# Antibody Fv edits against a bacterial alpha/beta fold hydrolase

Target sequence: MADPVPAGPWKSAFADVNGLRMHYVEQGVGPLVLLLHGFPELWYSWRHQLPALAQAGYRAVAPDLRGYGRTGGSGSLADYSIRNLVADIQGLLDALGEKQSVLVGHDFGAVLAWNAALLAPERVRAVAALSNRLPSQAP

Starting Fv sequences: VH: QVQLVQSGAEVKKPGASVKVSCKASGYIFEVFYMHWVRQAPGQGLEWMGWIDPELGMTNFAQIFQGRVTLTRDTSISTAYMDLNRLKSDDTAVYYCARFLLYNPPIIKDNKFVWGAGTTVTVSS VL: DIQMTQSPSSLSASVGDRVTITCQASQDISILLNWYQQQPGKAPKLLIYDATNLNTGVPSRFSGSGSGTDFTFTISSLQPEDIGTYYCQQTGLTSTFGGGTKLEIK

In silico complex, binder last:
Amino acid sequence: MADPVPAGPWKSAFADVNGLRMHYVEQGVGPLVLLLHGFPELWYSWRHQLPALAQAGYRAVAPDLRGYGRTGGSGSLADYSIRNLVADIQGLLDALGEKQSVLVGHDFGAVLAWNAALLAPERVRAVAALSNRLPSQAP
Amino acid sequence: QVQLVQSGAEVKKPGASVKVSCKASGYIFEVFYMHWVRQAPGQGLEWMGWIDPELGMTNFAQIFQGRVTLTRDTSISTAYMDLNRLKSDDTAVYYCARFLLYNPPIIKDNKFVWGAGTTVTVSS
Amino acid sequence: DIQMTQSPSSLSASVGDRVTITCQASQDISILLNWYQQQPGKAPKLLIYDATNLNTGVPSRFSGSGSGTDFTFTISSLQPEDIGTYYCQQTGLTSTFGGGTKLEIK
């Protein structure tokens, strides 16, 4: 049984994405910003950015990536290629009704954002890559 | 079980080229990057680059730009490393390796697999 | 390219000693750092991945810590089979190894 989503100003949802039932947390309205976590993180790493982006007039979305959190995934190694993870991002955009997004990534999330911009440039408005440790990763 | 089987030892003269092969088994070859790392006698490990076997995209350490070519043949699950204009300080053991960067907790596979290495000796 | 500075370059210790090796990255690499042991004539063996995670089958006397730019690898009680050269490795879009630490039993 997955842990419940902590109370906050955000909404928790699921979408059927690239053969996966993807969990994400959403806050705000406006141009889409996807917040892509790293290892061993979850959407929760973005808990301070979600309200800040919403306040600034963005639709902020933080998914649990394939194999993490409430999204889960298969035990099949082939499902975890960078190409398949980019397909997950594209499927999430489709499920959210968005043609494009700004992608913000930390750690592996930055690697994923760069590869999404390379493999699906028409879906990526801009990339912000955070190589620094997120100070708020403490439980 | 994942295995990386490399071609045999090579002896080359300065100015020549060498091509080392790395045949993968136990996983879907196209899905994951193949890395190349070398180690000169008595020296440390030196990362050379990677290839994406599906797309043929490559990335190299700066010191190897222009001298190394990485290729693959997906029909036989084999990656290749070509090093040209060999010098005596290219004498080394050359390894292929599969490094899995994305490693969610649900995956229990061996994340880091190395070939046994291919000795390349460059001498006049 | 990212530079990895590993210290010390060599180390001599007795069985039972606590051994500490450090790596410093030229820029923040988050937790994307691995530790390997290499015995003479063999390919490197992964001990620790992503700074702190013990690889399957690796004894619990091995541990890693750190994030950002400063990383530490520890053997809590040195054993005779721990002889060899230890390397840190930065991972990501590129990869860089530290210069290595040769560990000898006194």

The target is a bacterial alpha/beta fold hydrolase. In the starting complex, CDR-H3 lies across target Y68, L77, Y80 and F108, CDR-H2 meets target R83, and the light-chain loops reach target F39, D107 and V111. Residues are numbered sequentially along each chain, not by an antibody scheme.

All structures and outcomes come from comparing computer predictions, and none is measured. Each step edits the best design so far, called the baseline, and is judged against it.

## The light-chain loops near target D107

Step 1 makes the light-chain edit L32K, which is predicted to be strongly stabilizing for binding. In CDR-L1, the leucine rests against target D107, placing a hydrocarbon beside a carboxylate. Lysine forms a salt bridge with that aspartate and also lies against target F39. Pairing the charge probably explains the gain, which comes despite a lost contact between heavy-chain D109 and target L77. The edit joins the baseline.

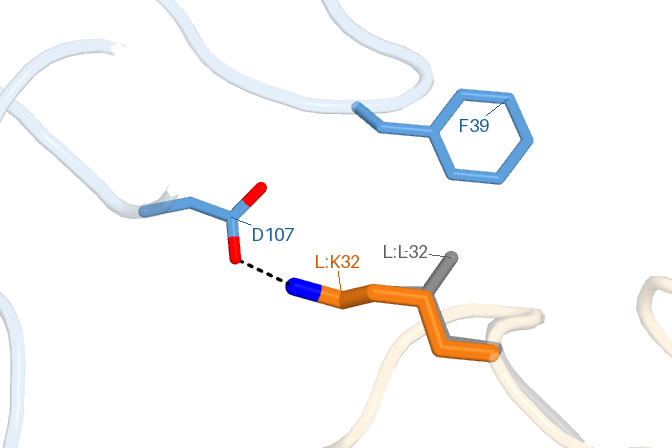
Light-chain L32K is shown with the old binder laid onto the new pose, the old side chain gray, the new one orange, and target F39 and D107 blue. Only one of the repeated predictions is pictured each time, with dashes for its possible hydrogen bonds; a bond that most other predictions lack is treated as absent in the text.

Step 2 sets light-chain L93W against the baseline, and the variant is predicted to bind more weakly. This CDR-L3 leucine touches target D107 and V111. Tryptophan leaves target D107, keeps V111 and reaches N132, R133 and P135, with a hydrogen bond to the R133 backbone. Meanwhile, heavy-chain Y33 and E54 lose contact with target I82, suggesting that the bulky ring shifts the Fv. Leucine stays.

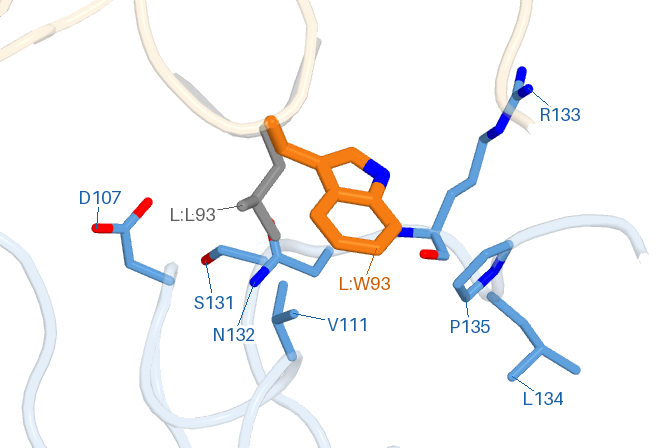
Light-chain L93W is shown with target D107, V111, N132, R133 and P135.

## The heavy-chain loops around target Y80 and I82

In step 3, modelled binding by the heavy-chain V31M variant trails that of the baseline. The CDR-H1 valine contacts target L77 and S81, whereas methionine contacts A78 and S81. Heavy-chain Y33 and E54 again lose their hold on target I82. A compact side chain seems to fit this spot better, and valine is retained.

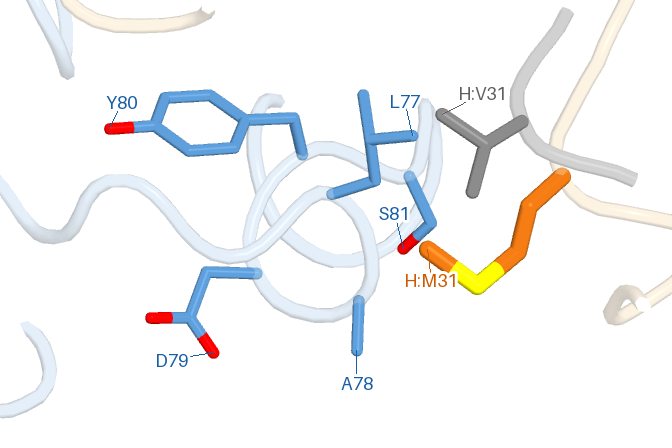
Heavy-chain V31M is shown with target L77, A78 and S81.

With heavy-chain M57Y/I106K in step 4, affinity is expected to decrease. In CDR-H2, tyrosine keeps the methionine's contacts with target L118 and Q137 but loses P135 and S136. In CDR-H3, lysine touches target G67 and G73, where isoleucine touches G73 and S74. Heavy-chain contacts with target I82 also lapse. Either edit could be responsible, and neither is kept.

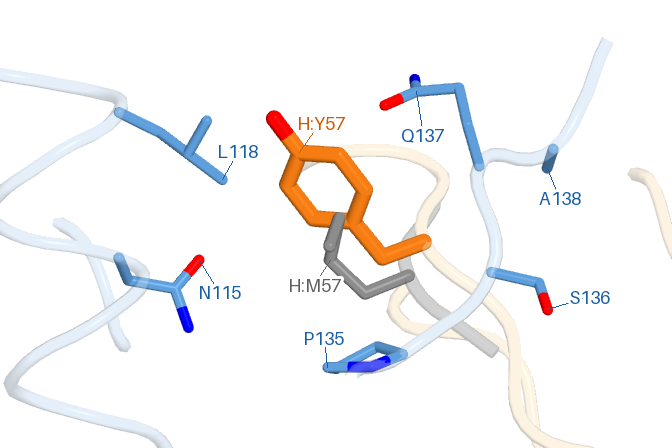
Heavy-chain M57Y is shown with target L118, P135, S136 and Q137.

Step 5 introduces heavy-chain I28D/N103G, which according to the model likely diminishes binding. Aspartate in CDR-H1 gives up the isoleucine's contact with target A78. The CDR-H3 asparagine lies against target F39 and hydrogen-bonds through its backbone to target Y68, while glycine only grazes both. Neighboring heavy-chain L101 and Y102 also lose contacts, so glycine may loosen the loop, although its effect is not isolated. The pair is dropped.

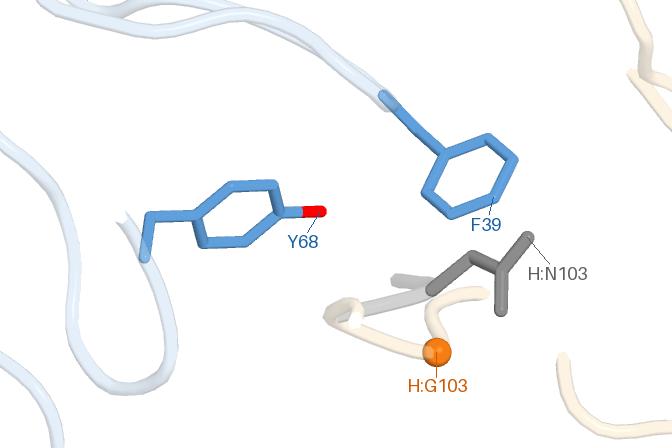
Heavy-chain N103G is shown with target F39 and Y68.

In step 6, there is reason to expect that heavy-chain D52M/I106N makes binding stronger. Position 52 in CDR-H2 touches target I82 before and after, and methionine plausibly suits that nonpolar neighbor better than aspartate does. In CDR-H3, the isoleucine's packing against target G73 and S74 gives way to an asparagine that touches target G67 and hydrogen-bonds to Y80 and the G73 backbone. The credit cannot be divided, and both edits enter the baseline.

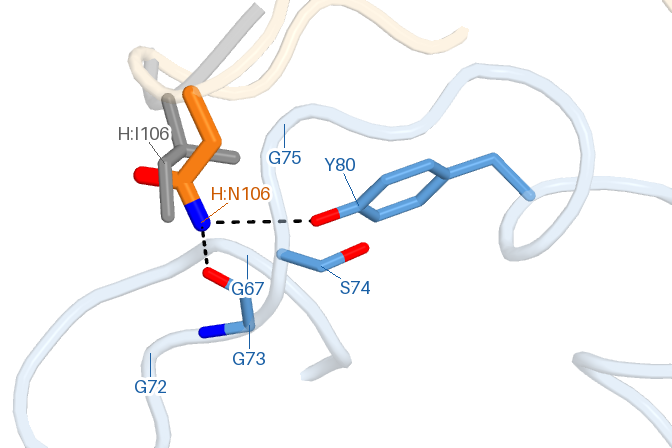
Heavy-chain I106N is shown with target G67, G73, S74 and Y80.

## CDR-H2, CDR-L3 and neighboring loops

Step 7 combines heavy-chain E54T with light-chain S30W, and the computed verdict is strongly destabilizing for binding. The glutamate lies along target S81, I82 and R83, hydrogen-bonds to the backbone of I82 and R83, and forms a salt bridge with R83. Threonine, short and uncharged, scarcely reaches that arginine. The CDR-L1 tryptophan gains packing against target P40 and E41. Loss of the glutamate network is a likely cause, though the tryptophan may contribute. Both edits are discarded.

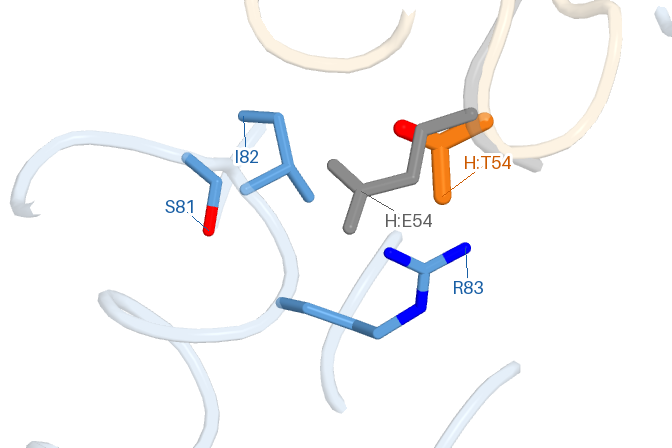
Heavy-chain E54T is shown with target S81, I82 and R83.

Step 8 compares heavy-chain P104S/light-chain L93M with the baseline, and the variant is predicted to bind far more weakly. The CDR-H3 proline nestles against target G67, Y68 and Y80. Serine hydrogen-bonds to the target G67 backbone but loses the aromatic rings. Methionine trades the leucine's current partners, target D107 and S131, for V111. Either loss could matter, and the baseline stands.

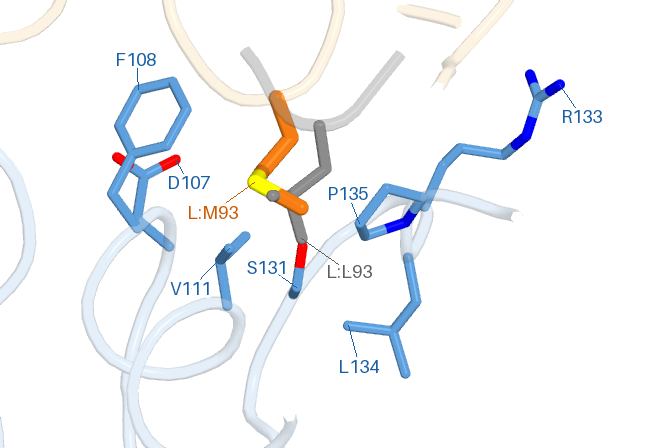
Light-chain L93M is shown with target D107, V111 and S131.

In step 9, predicted binding by the light-chain L93H variant falls far behind that of the baseline. Histidine loses target D107 and S131 and only brushes V111. This isolated edit suggests that a flat, polar ring cannot reproduce the fit of the branched leucine, which is retained.

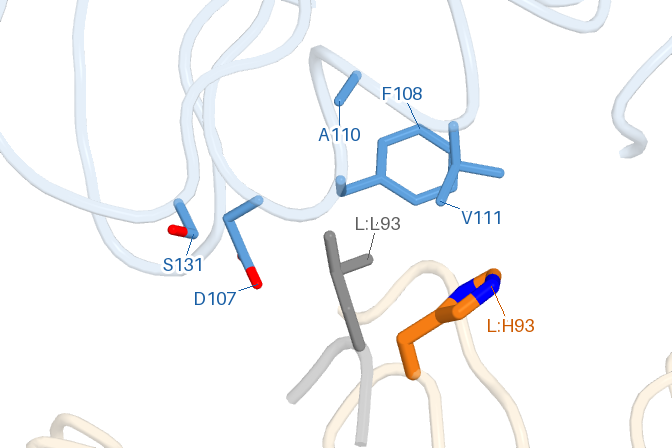
Light-chain L93H is shown with target D107, V111 and S131.

With heavy-chain E54D/light-chain G92A in step 10, affinity is expected to drop sharply. Aspartate keeps the salt bridge to target R83 but loses the backbone hydrogen bonds and the contacts with S81 and I82. Heavy-chain L55 also parts from target I82 and N115, as it does in step 7. The CDR-L3 alanine, like the glycine, hardly meets the target. Charge alone therefore seems insufficient at heavy-chain 54, although alanine could also disturb its own loop. Neither edit is kept.

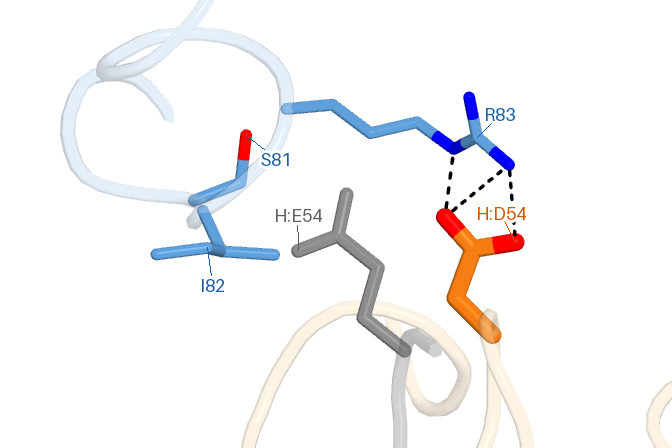
Heavy-chain E54D is shown with target S81, I82 and R83.

## Contacts along the target's loops

Step 11 makes light-chain Q27H, which by the model's account likely has little effect on binding. The CDR-L1 glutamine hydrogen-bonds to target N132, whereas histidine merely skims it, and light-chain L93 loses target S131. These contacts appear to contribute little. The baseline keeps glutamine.

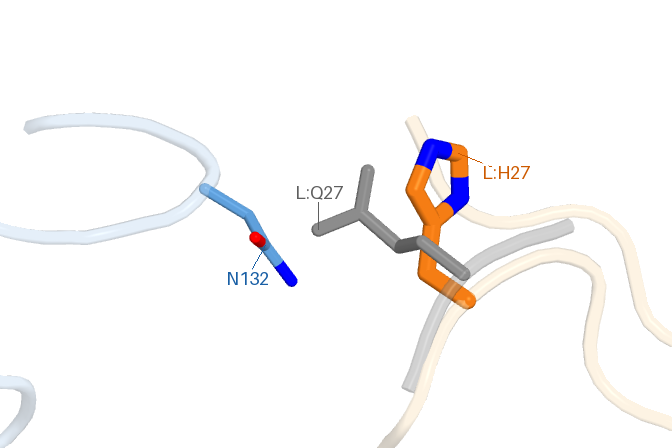
Light-chain Q27H is shown with target N132.

In step 12, heavy-chain P105S/N106T is expected to make binding neither stronger nor weaker. Serine hydrogen-bonds to the backbone of target G67, a residue the proline only grazes. Threonine preserves the asparagine's bond to target Y80 and bonds to the backbone of S74 in place of G73. The added polar contacts may simply replace bonds to water. The pair is not adopted.

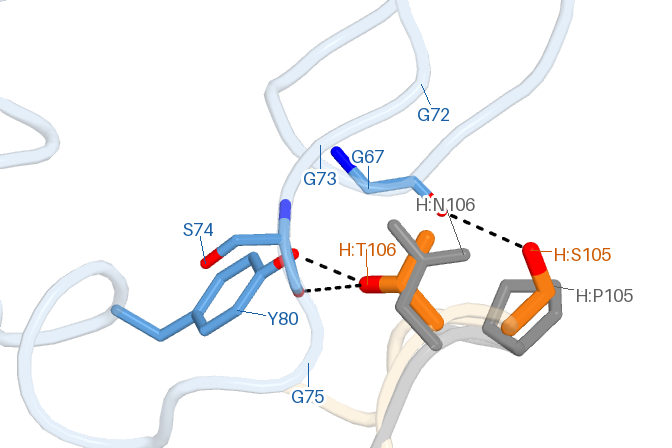
Heavy-chain P105S/N106T is shown with target G67, G73, S74 and Y80.

Step 13 makes heavy-chain L55A, which is predicted to be destabilizing for binding. The CDR-H2 leucine sits against I82, N115 and L119, all in target helices. Alanine loses these and instead makes a backbone hydrogen bond to target Q137, while adjacent heavy-chain E54 lets go of target I82. The larger side chain probably fills space and steadies its neighbor, and it stays.

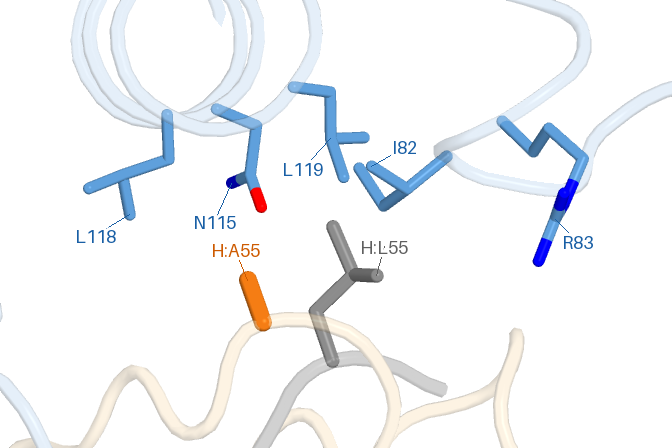
Heavy-chain L55A is shown with target I82, N115 and L119.

Step 14 sets light-chain D28N/L93R against the baseline, and modelled binding is much weaker. Position 28 in CDR-L1 has no lasting target contact in either form. Arginine touches target V111 and loses D107 and S131, forming no salt bridge despite the nearby aspartate. Earlier results point toward the leucine replacement as the cause, but this step does not isolate it. Both edits are dropped.

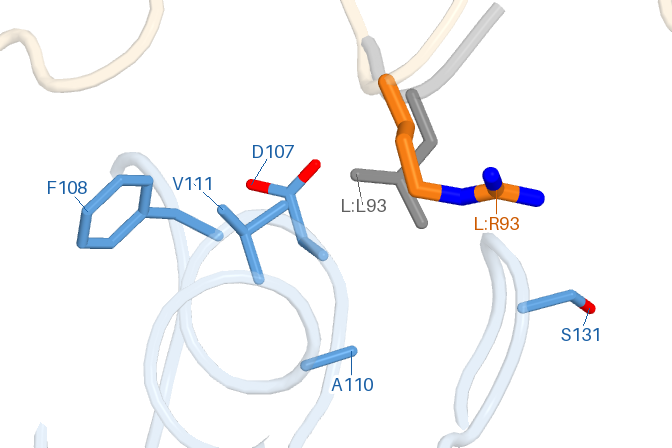
Light-chain L93R is shown with target D107, V111 and S131.

In step 15, computed binding by the heavy-chain N106T/I107A variant resembles that of the baseline. Threonine again bonds to target Y80 and the S74 backbone, and it spreads over G67, G72 and G73. Alanine retains target L77 but gives up the isoleucine's contacts with G75 and Y80. The effects may be small or may cancel, and the baseline is unchanged.

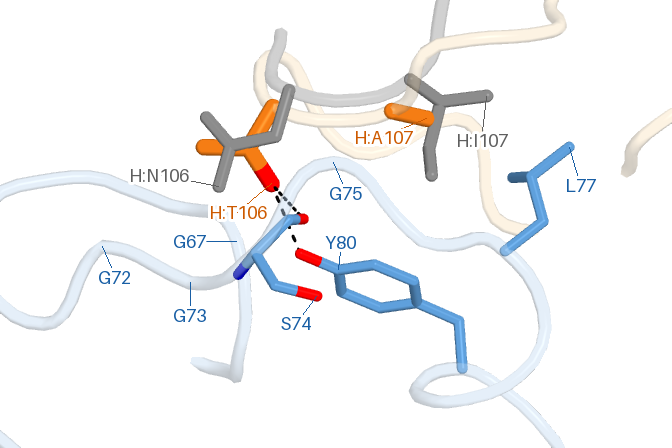
Heavy-chain N106T/I107A is shown with target G67, S74, G75, L77 and Y80.

With heavy-chain P53N/N106I in step 16, affinity is expected to increase. Position 53 in CDR-H2 makes no persistent target contact before or after. The restored CDR-H3 isoleucine touches target S74 and forfeits the asparagine's hydrogen bonds. The contacts do not explain the gain, though removing proline might let CDR-H2 settle differently. Both edits are carried forward.

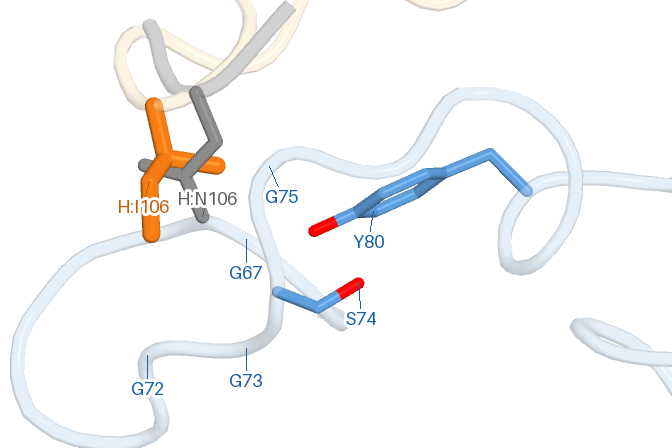
Heavy-chain N106I is shown with target G67, G73, S74 and Y80.

## The whole interface

The best design is that of step 16, which differs from the start by heavy-chain D52M/P53N and light-chain L32K. It is predicted to bind far better than the starting Fv, with a confidently modelled interface.

Final Fv sequences: VH: QVQLVQSGAEVKKPGASVKVSCKASGYIFEVFYMHWVRQAPGQGLEWMGWIMNELGMTNFAQIFQGRVTLTRDTSISTAYMDLNRLKSDDTAVYYCARFLLYNPPIIKDNKFVWGAGTTVTVSS VL: DIQMTQSPSSLSASVGDRVTITCQASQDISIKLNWYQQQPGKAPKLLIYDATNLNTGVPSRFSGSGSGTDFTFTISSLQPEDIGTYYCQQTGLTSTFGGGTKLEIK

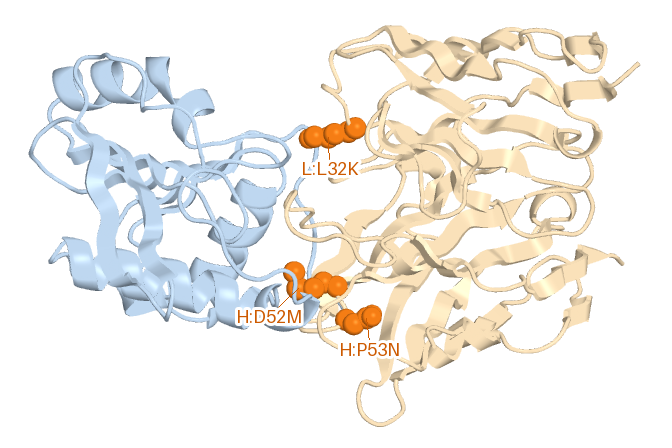
The final complex is shown with the target pale blue, the binder pale orange, and the side chains that differ from the start as orange spheres.

The predictions favor a binder that answers the target's charges with long side chains: light-chain K32 for target D107, and heavy-chain E54 for target R83 and the adjoining backbone. Around target I82 they favor sizeable nonpolar residues, namely heavy-chain L55 and, less certainly, M52. In CDR-H3, heavy-chain Y102, which is never edited, sits among target L65, Y68, Y80, L85 and F108. It is flanked by heavy-chain N103 and P104, whose replacements fare worse in paired edits. Valine is preferred to methionine at heavy-chain 31, and leucine to every alternative tried at light-chain 93.

The predictions discourage shortening heavy-chain E54 or L55 and placing aromatic or charged residues at light-chain 93. Heavy-chain 106 is more permissive, accommodating isoleucine, asparagine or threonine, and extra hydrogen bonds to the glycine-rich target loop beside it do not reliably improve predicted binding.